# Side-chain changes in a nanobody against a bacterial BFN domain-containing protein

The target was a bacterial BFN domain-containing protein: MIRSILFTLLLAGAGWSIALAEEASSKSSEPVKIADVKVRLSDHGPVVLLQAEGKAIPIFVDLTVALSIQGALNHEKLSRPLTHDLMHTILESYGGTVTQTIITLKDGTYYGALTVAVRGDTKVFDSRSSDSIALAIHFNAPIIVSRELLDSAGRTVEAPKREDL

The starting nanobody, numbered sequentially along its chain, was: EVQLLESGGGEVQPGGSLRLSCAASGFTFSNSDMSWYRQAPGKQREWVSTISSDGRTLYAESVKGRFTISRDNAKNTLYLQMSSLRAEDTAVYYCAKPKGNLGDSPEPPELYWGQGTLVTVKP

In silico complex, binder last:
């Protein structure tokens, strides 16, 4: 009885500590949906900006995929499909959809965990973050980062100055 | 290994035209984005234009409408057609390509550079 009471108190105390740790861990790993995607051409090459909560995550990508993302953002219909346009068409023709992409940073490289559903079967594919972003835009699917990634890689977006015309 | 050799620079009058070439070797040219940069005396190197592996193009605002980037994948050659040249276009022009197959990165890519070709627009 005394051992059971002391063990219960330790569990209750450990439970509070565990609950606080779970809440903190849950917050840091909390999924954040990217609110806006922009493509910019910098002096150092093309940059994709993933924007959420007043921050932007810069991802340096090759020009071909940057232009593909910009084309998808602008809803451009080209006379001939580019790679991501073709992938979109192929997936749709088999009843497939992109349901999300999760963007992560590992060893200095951004990755996309692309979730694809085809006739109720769901699989996650490893991809370049840029390819998965392009496809997510085509399917109007959420682009997701952890709160930890947004906090560590996100840079504060300055208020826009007056737009040039 | 990777080699980029620019040619076609020279002296020209304001309003004149020049065509720069960049002979490329040591990599699969048709799979690479290619760029032109320039460096005026006493200034930092600045981006001029890029052409993607599939032929799509981008230009710095200062040269848009006057310069045309192109590529011939059969000849492994990058071009810059410059027209309506101005004194401020005087610079050493460099051909450049990204190193390796870059993944998506939080940092700008490193580039391979050519040795440059001088363009002088006389006053």
């Amino acid at each position: 009885m005394i051992r059971s009471i002391l063990f219960t108190l330790l569990l209750a105390g450990a439970g509070w500590s565990i609950a606080l740790a779970e809440e903190a861990s849950s917050k840091s790993s909390e999924p954040v949906k990217i609110a806006d995607v922009k493509v910019r051409l910098s002096d150092h090459g093309p940059v994709v900006l993933l924007q959420a909560e007043g921050k932007a995550i810069p991802i340096f990508v090759d020009l071909t995929v940057a232009l593909s993302i910009q084309g998808a953002l602008n809803h451009e219909k080209l006379s001939r499909p580019l790679t991501h346009d073709l992938m979109h068409t192929i997936l749709e023709s088999y009843g497939g959809t992109v349901t999300q992409t999760i963007i992560t940073l590992k060893d200095g490289t951004y990755y996309g965990a692309l979730t694809v559903a085809v006739r109720g079967d769901t699989k996650v594919f490893d991809s370049r973050s840029s390819d998965s972003i392009a496809l997510a835009i085509h399917f109007n699917a959420p682009i997701i980062v952890s709160r930890e990634l947004l906090d560590s890689a996100g840079r504060t977006v300055e208020a826009p100055k007056r737009e040039d015309l | 290994e990777v080699q980029l050799l620019e040619s076609g620079g020279g002296e020209v009058q304001p309003g004149g035209s020049l065509r720069l070439s960049c002979a490329a070797s040591g990599f699969t040219f048709s799979n690479s984005d290619m760029s032109w940069y320039r460096q005026a005396p006493g200034k930092q190197r600045e981006w001029v234009s890029t052409i993607s592996s599939d032929g799509r193009t981008l230009y710095a605002e200062s040269v848009k409408g006057r310069f045309t980037i192109s590529r011939d994948n059969a000849k492994n050659t990058l071009y810059l057609q410059m027209s309506s040249l101005r004194a401020e276009d005087t610079a050493v022009y460099y051909c450049a390509k990204p190193k390796g197959n870059l993944g998506d990165s939080p940092e700008p890519p490193e580039l391979y550079w050519g040795q440059g070709t001088l363009v002088t627009v006389k006053p």

All structures and binding effects described here were computed, and none was measured.

## Candidate 1

Ile51Val + Arg56Ser + Leu58Pro + Pro109Ser was predicted to diminish binding greatly relative to the starting design, which remained the template. In CDR2, Arg56 had rested against target Leu67 and Leu58 against target Leu41 and Leu63, while Pro109 in CDR3 met target Phe60. The candidate could not be placed reliably, so lost nonpolar packing was only a plausible explanation.

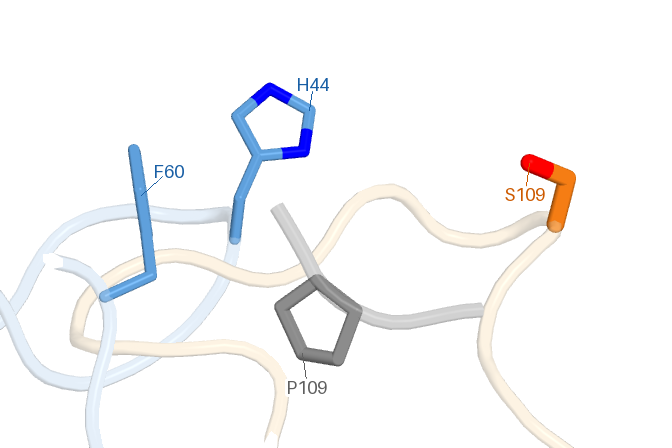
Pro109Ser overlaid on the template's pose near target His44 and Phe60, with the old side chain gray, the new one orange and target residues blue. Each close-up shows one of several predicted models, with close polar atoms joined by dashes; the discussion ignores those that don't recur across predictions.

## Candidate 2

Asp33Val + Ser52Ala left predicted binding essentially unchanged and was not adopted. Valine removed a negative charge from CDR1 beside target Asp62 and exchanged a hydrogen bond to the backbone of target Leu63 for packing against that residue. Ala52 still reached target Leu63 but no longer Thr64. Relief of repulsion may have offset the lost contacts.

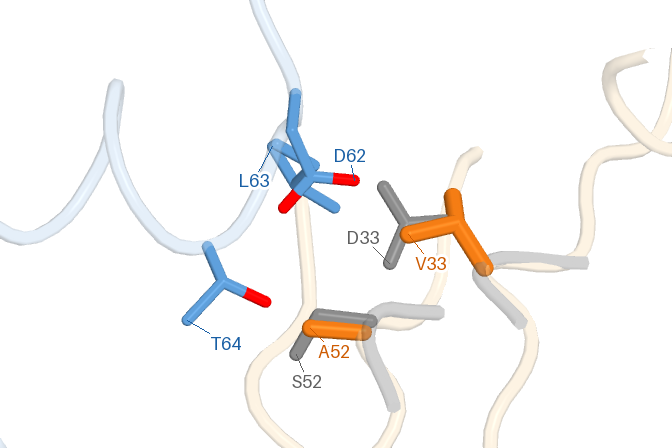
Asp33Val + Ser52Ala beside target Asp62, Leu63 and Thr64.

## Candidate 3

Thr50Ser + Ser105Ile + Glu107His + Pro109Ser was predicted to diminish binding. In the template, Thr50 touched target Leu63, Ser105 paired backbone to backbone with target Phe60, and Pro109 lay against that phenylalanine. The new serines offered less nonpolar surface, although no dependable pose showed whether that mattered.

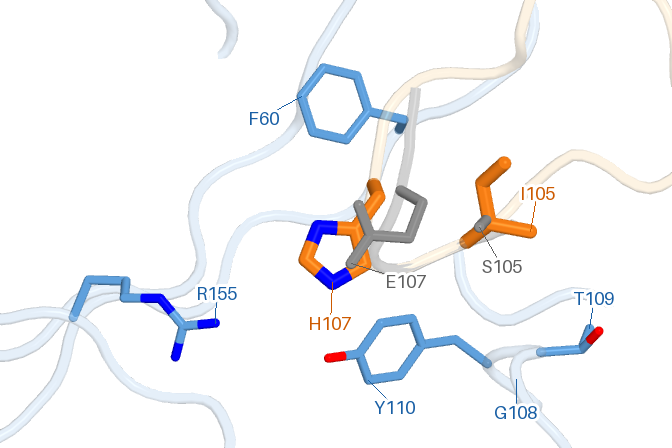
Ser105Ile + Glu107His near target Phe60, Thr109 and Tyr110.

## Candidate 4

With Ser52Leu + Asp54Glu + Leu58Asp + Ser105Asp, predicted binding diminished. The new contacts were uncertain, but one carboxylate replaced the leucine beside target Leu41 and Leu63, and another the serine bonded to target Phe60. Burying charge in such surroundings would probably be costly.

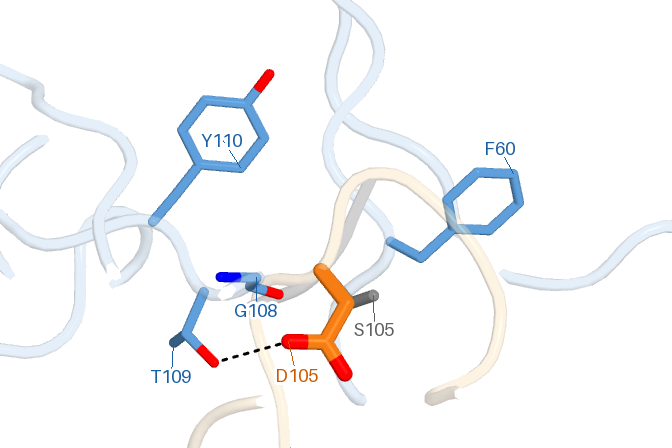
Ser105Asp near target Phe60, Gly108 and Tyr110.

## Candidate 5

Leu58Tyr + Pro98Val + Asn101Leu + Glu107Arg was predicted to boost binding and became the template. Tyr58 kept the contact with target Leu41 and reached Leu67 in place of Leu63. Leu101 settled against target Val61 and Asp62, where asparagine had made no lasting contact. Val98 had no steady partner and Arg107 only grazed target Phe60, suggesting that the larger ring and the added nonpolar surface at 58 and 101 mattered more.

Elsewhere, framework Tyr37 met target Asp43, and Trp47 gained a backbone hydrogen bond to it. Binder Asp33 traded its hydrogen bond with target Leu63 for packing, while Ser52 and Pro106 lost their contacts with target Leu63 and Gly108, respectively.

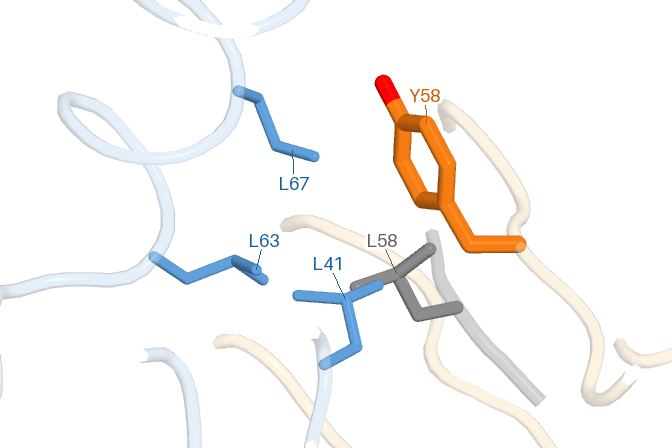
Leu58Tyr among target Leu41, Leu63 and Leu67.

## Candidate 6

Gly100Asp + Asp104Gly + Pro106Asp + Pro109Ile was predicted to diminish binding sharply against the new template. Asp104 had lain against target Ile59 and Val61, paired with the backbone of Tyr110, and hydrogen-bonded to Ser129 and Ser130, including their backbones. Glycine has no side chain to sustain that network. With no reliable pose, this loss could not be separated from that of the prolines, which had covered target Leu105, Tyr110 and Phe60.

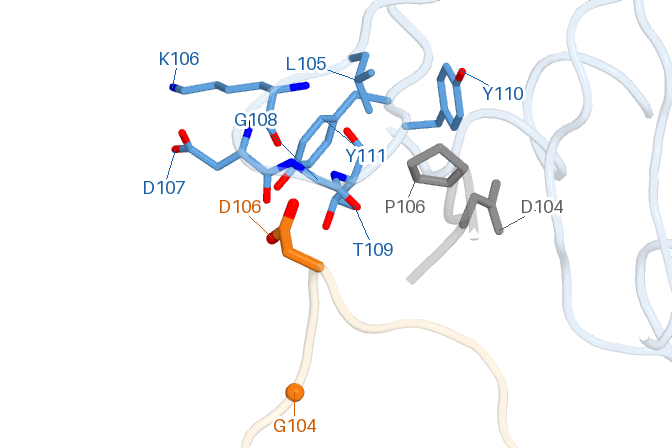
Asp104Gly + Pro106Asp overlaid on the template's pose near target Leu105 and Tyr110.

## Candidate 7

Ser105Asn + Pro109His greatly diminished predicted binding. Both original residues had engaged target Phe60, Ser105 through its backbone and Pro109 by packing. Larger polar groups may have disturbed the fit of the loop, but the candidate's placement was too uncertain to tell.

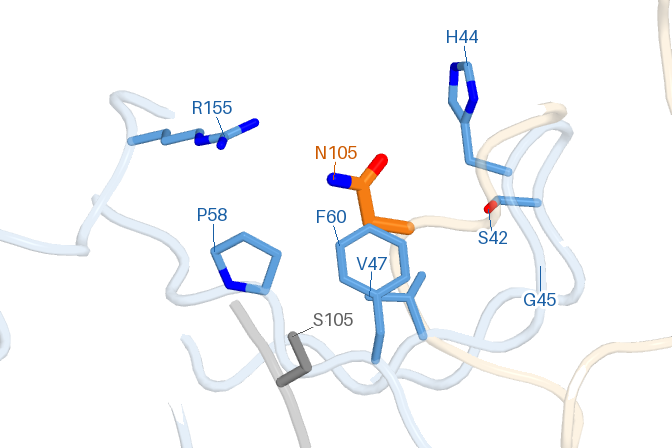
Ser105Asn overlaid on the template's pose near target His44, Pro58 and Phe60.

## Candidate 8

Tyr58Val + Asp104Val + Pro106Asp + Arg107Trp was predicted to diminish binding, and the pose shifted. Val104 preserved the backbone pairing with target Tyr110 and touched Thr109 and Arg128, but lost the bonds to Ser129 and Ser130. Binder Asp106 kept target Tyr110 but released Leu105, while Val58 met target Leu41, Leu63 and Leu165. The new packing apparently failed to compensate for the polar network.

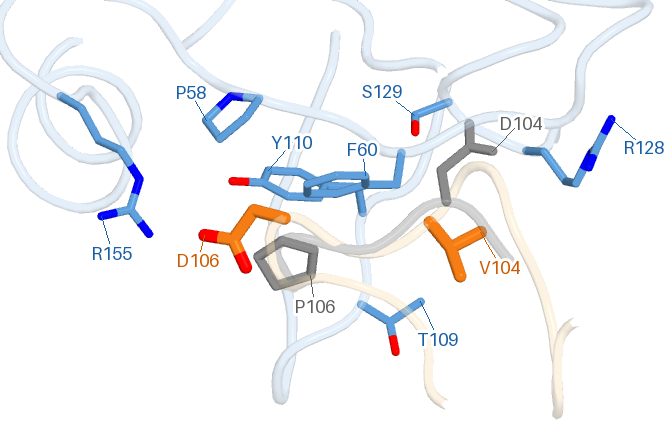
Asp104Val + Pro106Asp near target Tyr110, Arg128 and Ser129.

## Candidate 9

Pro106Arg + Leu111Phe was predicted to boost binding greatly, and both changes entered the template. Arg106 retained the packing against target Leu105 and Tyr110, and added both packing and a backbone-to-backbone hydrogen bond with Gly108. Unlike proline, arginine has a backbone NH to donate, which may have enabled this bond. Phe111 brought an aromatic ring against target His44, where leucine had made no steady contact. Either change, or both, could have supplied the gain.

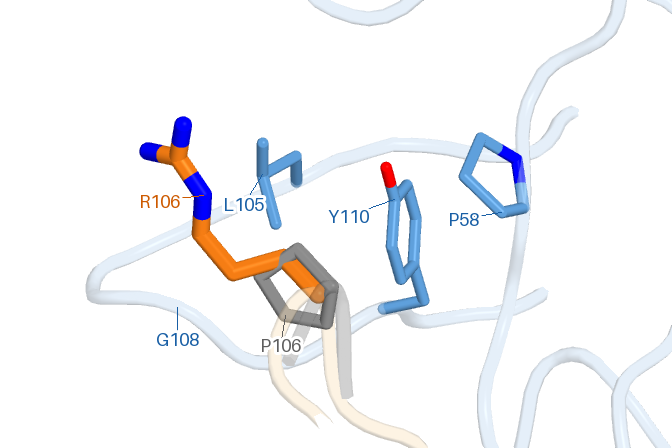
Pro106Arg beside target Leu105, Gly108 and Tyr110.

## Candidate 10

Tyr58Leu + Leu101Asn + Arg107Thr + Phe111Ala strongly diminished predicted binding. Asn101 lost target Val61, Ala111 fell short of target His44, and Leu58 met target Leu63 instead of Leu67. The bond from binder Trp47 to target Asp43 also disappeared. Arg56 now leaned on target Leu67, apparently too little to make up for these losses.

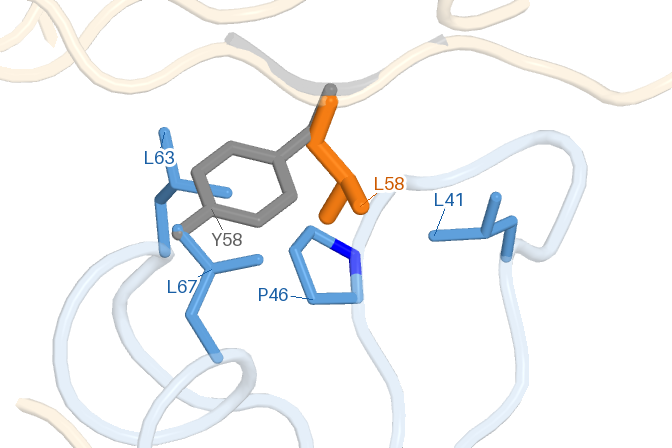
Tyr58Leu near target Leu41, Leu63 and Leu67, with the template overlaid on the new pose.

## Candidate 11

Asp33Val + Tyr58Leu + Arg106Pro + Phe111Pro was predicted to diminish binding markedly. Pro106 still lay against target Leu105, Gly108 and Tyr110 but lacked the backbone bond, consistent with its missing NH. Pro111 lost target His44, and Leu58 left target Leu41 and Leu67 for Arg162. The framework's hydrogen bond to target Asp43 went too, so the cost was probably shared among several sites.

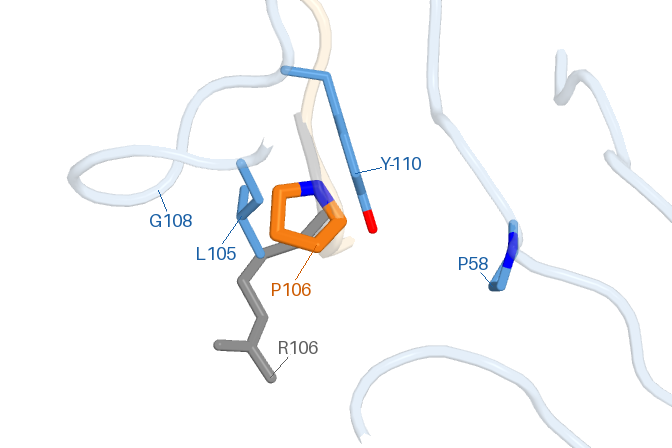
Arg106Pro beside target Leu105, Gly108 and Tyr110.

## Candidate 12

For Asp104Thr + Arg107Lys + Pro108Val + Phe111Leu, predicted binding was greatly diminished, and no trustworthy pose emerged. Threonine lacks the carboxylate that had seemed suited to target Ser129 and Ser130. The candidate also gave up the rings of Pro108, which had touched target His44 and Phe60, and of Phe111, another partner of that histidine.

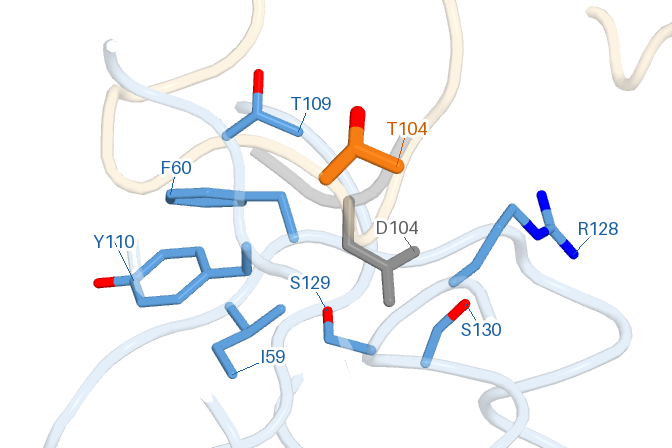
Asp104Thr near target Tyr110, Ser129 and Ser130.

## Candidate 13

Asp33Val + Ser53Phe + Leu101Asn + Pro109Gln was predicted to diminish binding severely. Polar amides replaced the nonpolar partners of target Val61 and Phe60, a likely mismatch, while Phe53 added bulk at a position with no steady contact. The resulting interface could not be modelled with confidence.

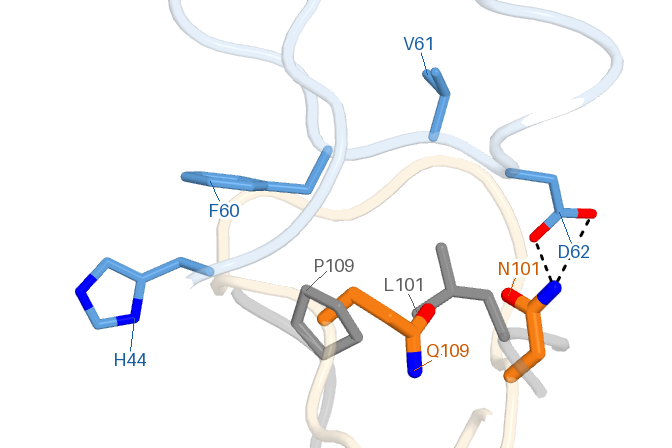
Leu101Asn + Pro109Gln near target Phe60, Val61 and Asp62.

## Candidate 14

Arg56Ile + Arg106Asp greatly diminished predicted binding. Yet Asp106 kept arginine's contacts, including the backbone bond to target Gly108, and Ile56 gave up only glancing contacts with target Leu67, Leu78 and Leu82. Elsewhere, binder Asp33 lost target Leu63 and Tyr58 lost target Leu41. The contacts at the changed positions explained little; removing positive charge and adding negative charge may have contributed.

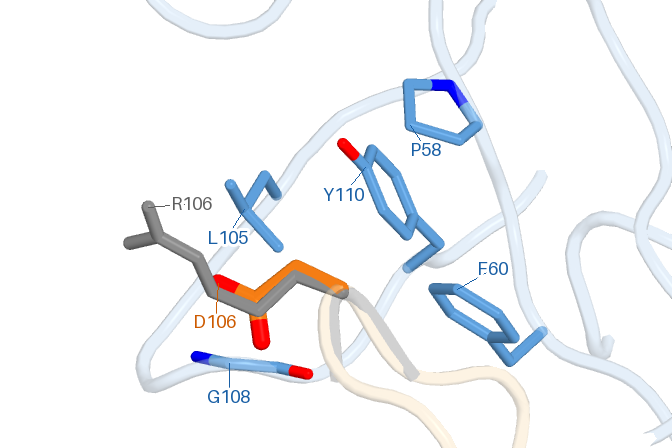
Arg106Asp beside target Leu105, Gly108 and Tyr110.

## Candidate 15

Asp33Val + Tyr58Leu + Leu101Gly + Phe111Ala was predicted to diminish binding steeply. The side chains at 58, 101 and 111, which had reached target Leu67, Val61 and His44 respectively, all became smaller. Reduced packing was a reasonable inference, though no firm pose supported it.

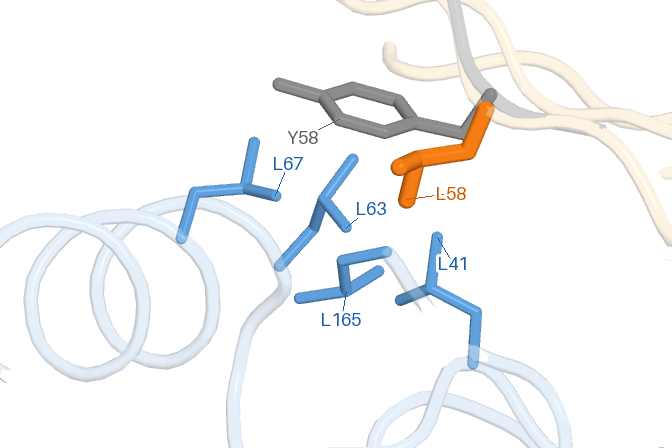
Tyr58Leu overlaid on the template's pose near target Leu41, Leu63 and Leu67.

## Candidate 16

With Asp104His + Ser105Ile + Arg106Phe + Pro109Tyr, predicted binding diminished greatly and the binder's position became uncertain. Binder residues 104, 105 and 106 had paired with the backbones of target Tyr110, Phe60 and Gly108. Rings and branched side chains may have fitted poorly in so closely held a segment, which also lost its carboxylate.

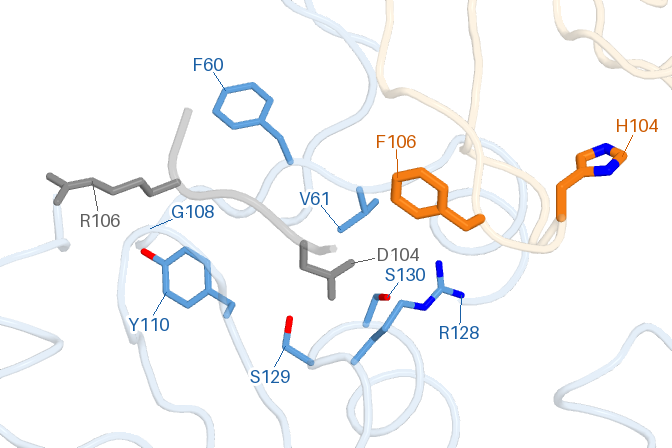
Asp104His + Arg106Phe overlaid on the template's pose near target Gly108, Tyr110 and Ser130.

## Candidate 17

Leu101Phe + Ser105Gln + Arg107Met + Pro109Tyr was predicted to diminish binding strongly. Gln105 kept the backbone pairing with target Phe60 and added a hydrogen bond to Thr109, while binder Tyr109 bonded to the backbones of target His44 and Phe60. However, the pose shifted, Phe101 lost target Val61, Asp33 lost target Leu63, and the framework released target Asp43. The extra hydrogen bonds seemingly came at the expense of the wider fit.

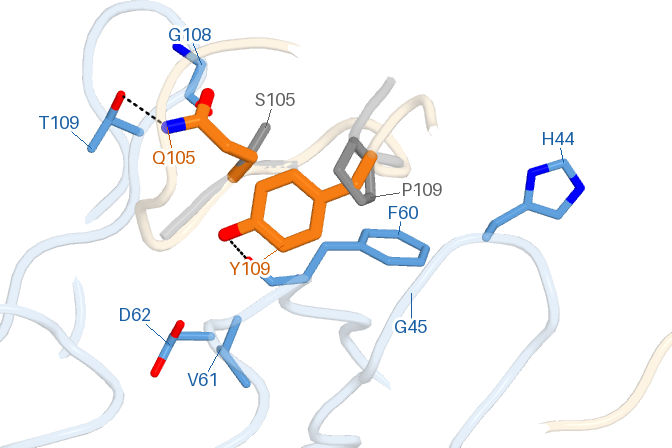
Ser105Gln + Pro109Tyr near target His44, Phe60 and Thr109.

## The final design and the target's preferences

Candidate 9 was the best design, carrying Leu58Tyr + Pro98Val + Asn101Leu + Pro106Arg + Glu107Arg + Leu111Phe. Together these changes were predicted to boost binding greatly over the start, with moderate confidence in the modelled interface.

Its sequence was: EVQLLESGGGEVQPGGSLRLSCAASGFTFSNSDMSWYRQAPGKQREWVSTISSDGRTYYAESVKGRFTISRDNAKNTLYLQMSSLRAEDTAVYYCAKVKGLLGDSRRPPEFYWGQGTLVTVKP

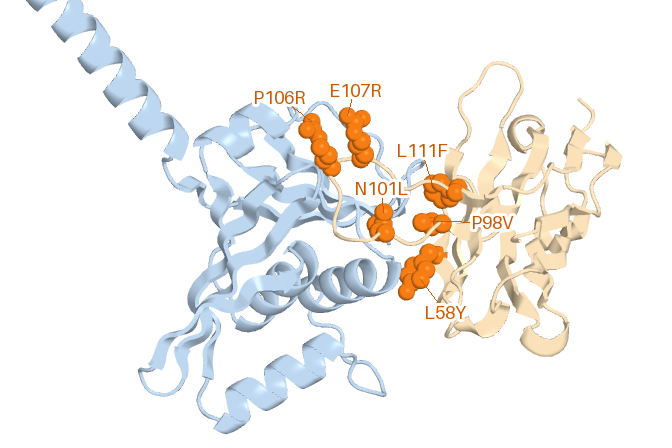
The final complex, with the target pale blue, the binder pale orange and side chains that differ from the start as orange spheres.

The predictions favored a CDR3 held by backbone hydrogen bonds at positions 104 to 106, with the carboxylate of Asp104 engaging target Ser129 and Ser130. They favored keeping compact Ser105, Pro108 and Pro109 around target Phe60. At 106, arginine featured in the best design, whereas a candidate with aspartate fared much worse despite keeping the backbone bond.

Around this core, the preferred side chains were nonpolar or aromatic: Leu101 against target Val61, Phe111 against target His44, and Tyr58 across target Leu41 and Leu67, supported by framework Tyr37 and Trp47 at target Asp43. The predictions disfavored shrinking residues 58, 101 and 111, replacing Asp104 or Pro109, enlarging Ser105, and placing acidic residues at 58, 105 or 106. Because every candidate combined several changes, these preferences for individual positions remained inferences.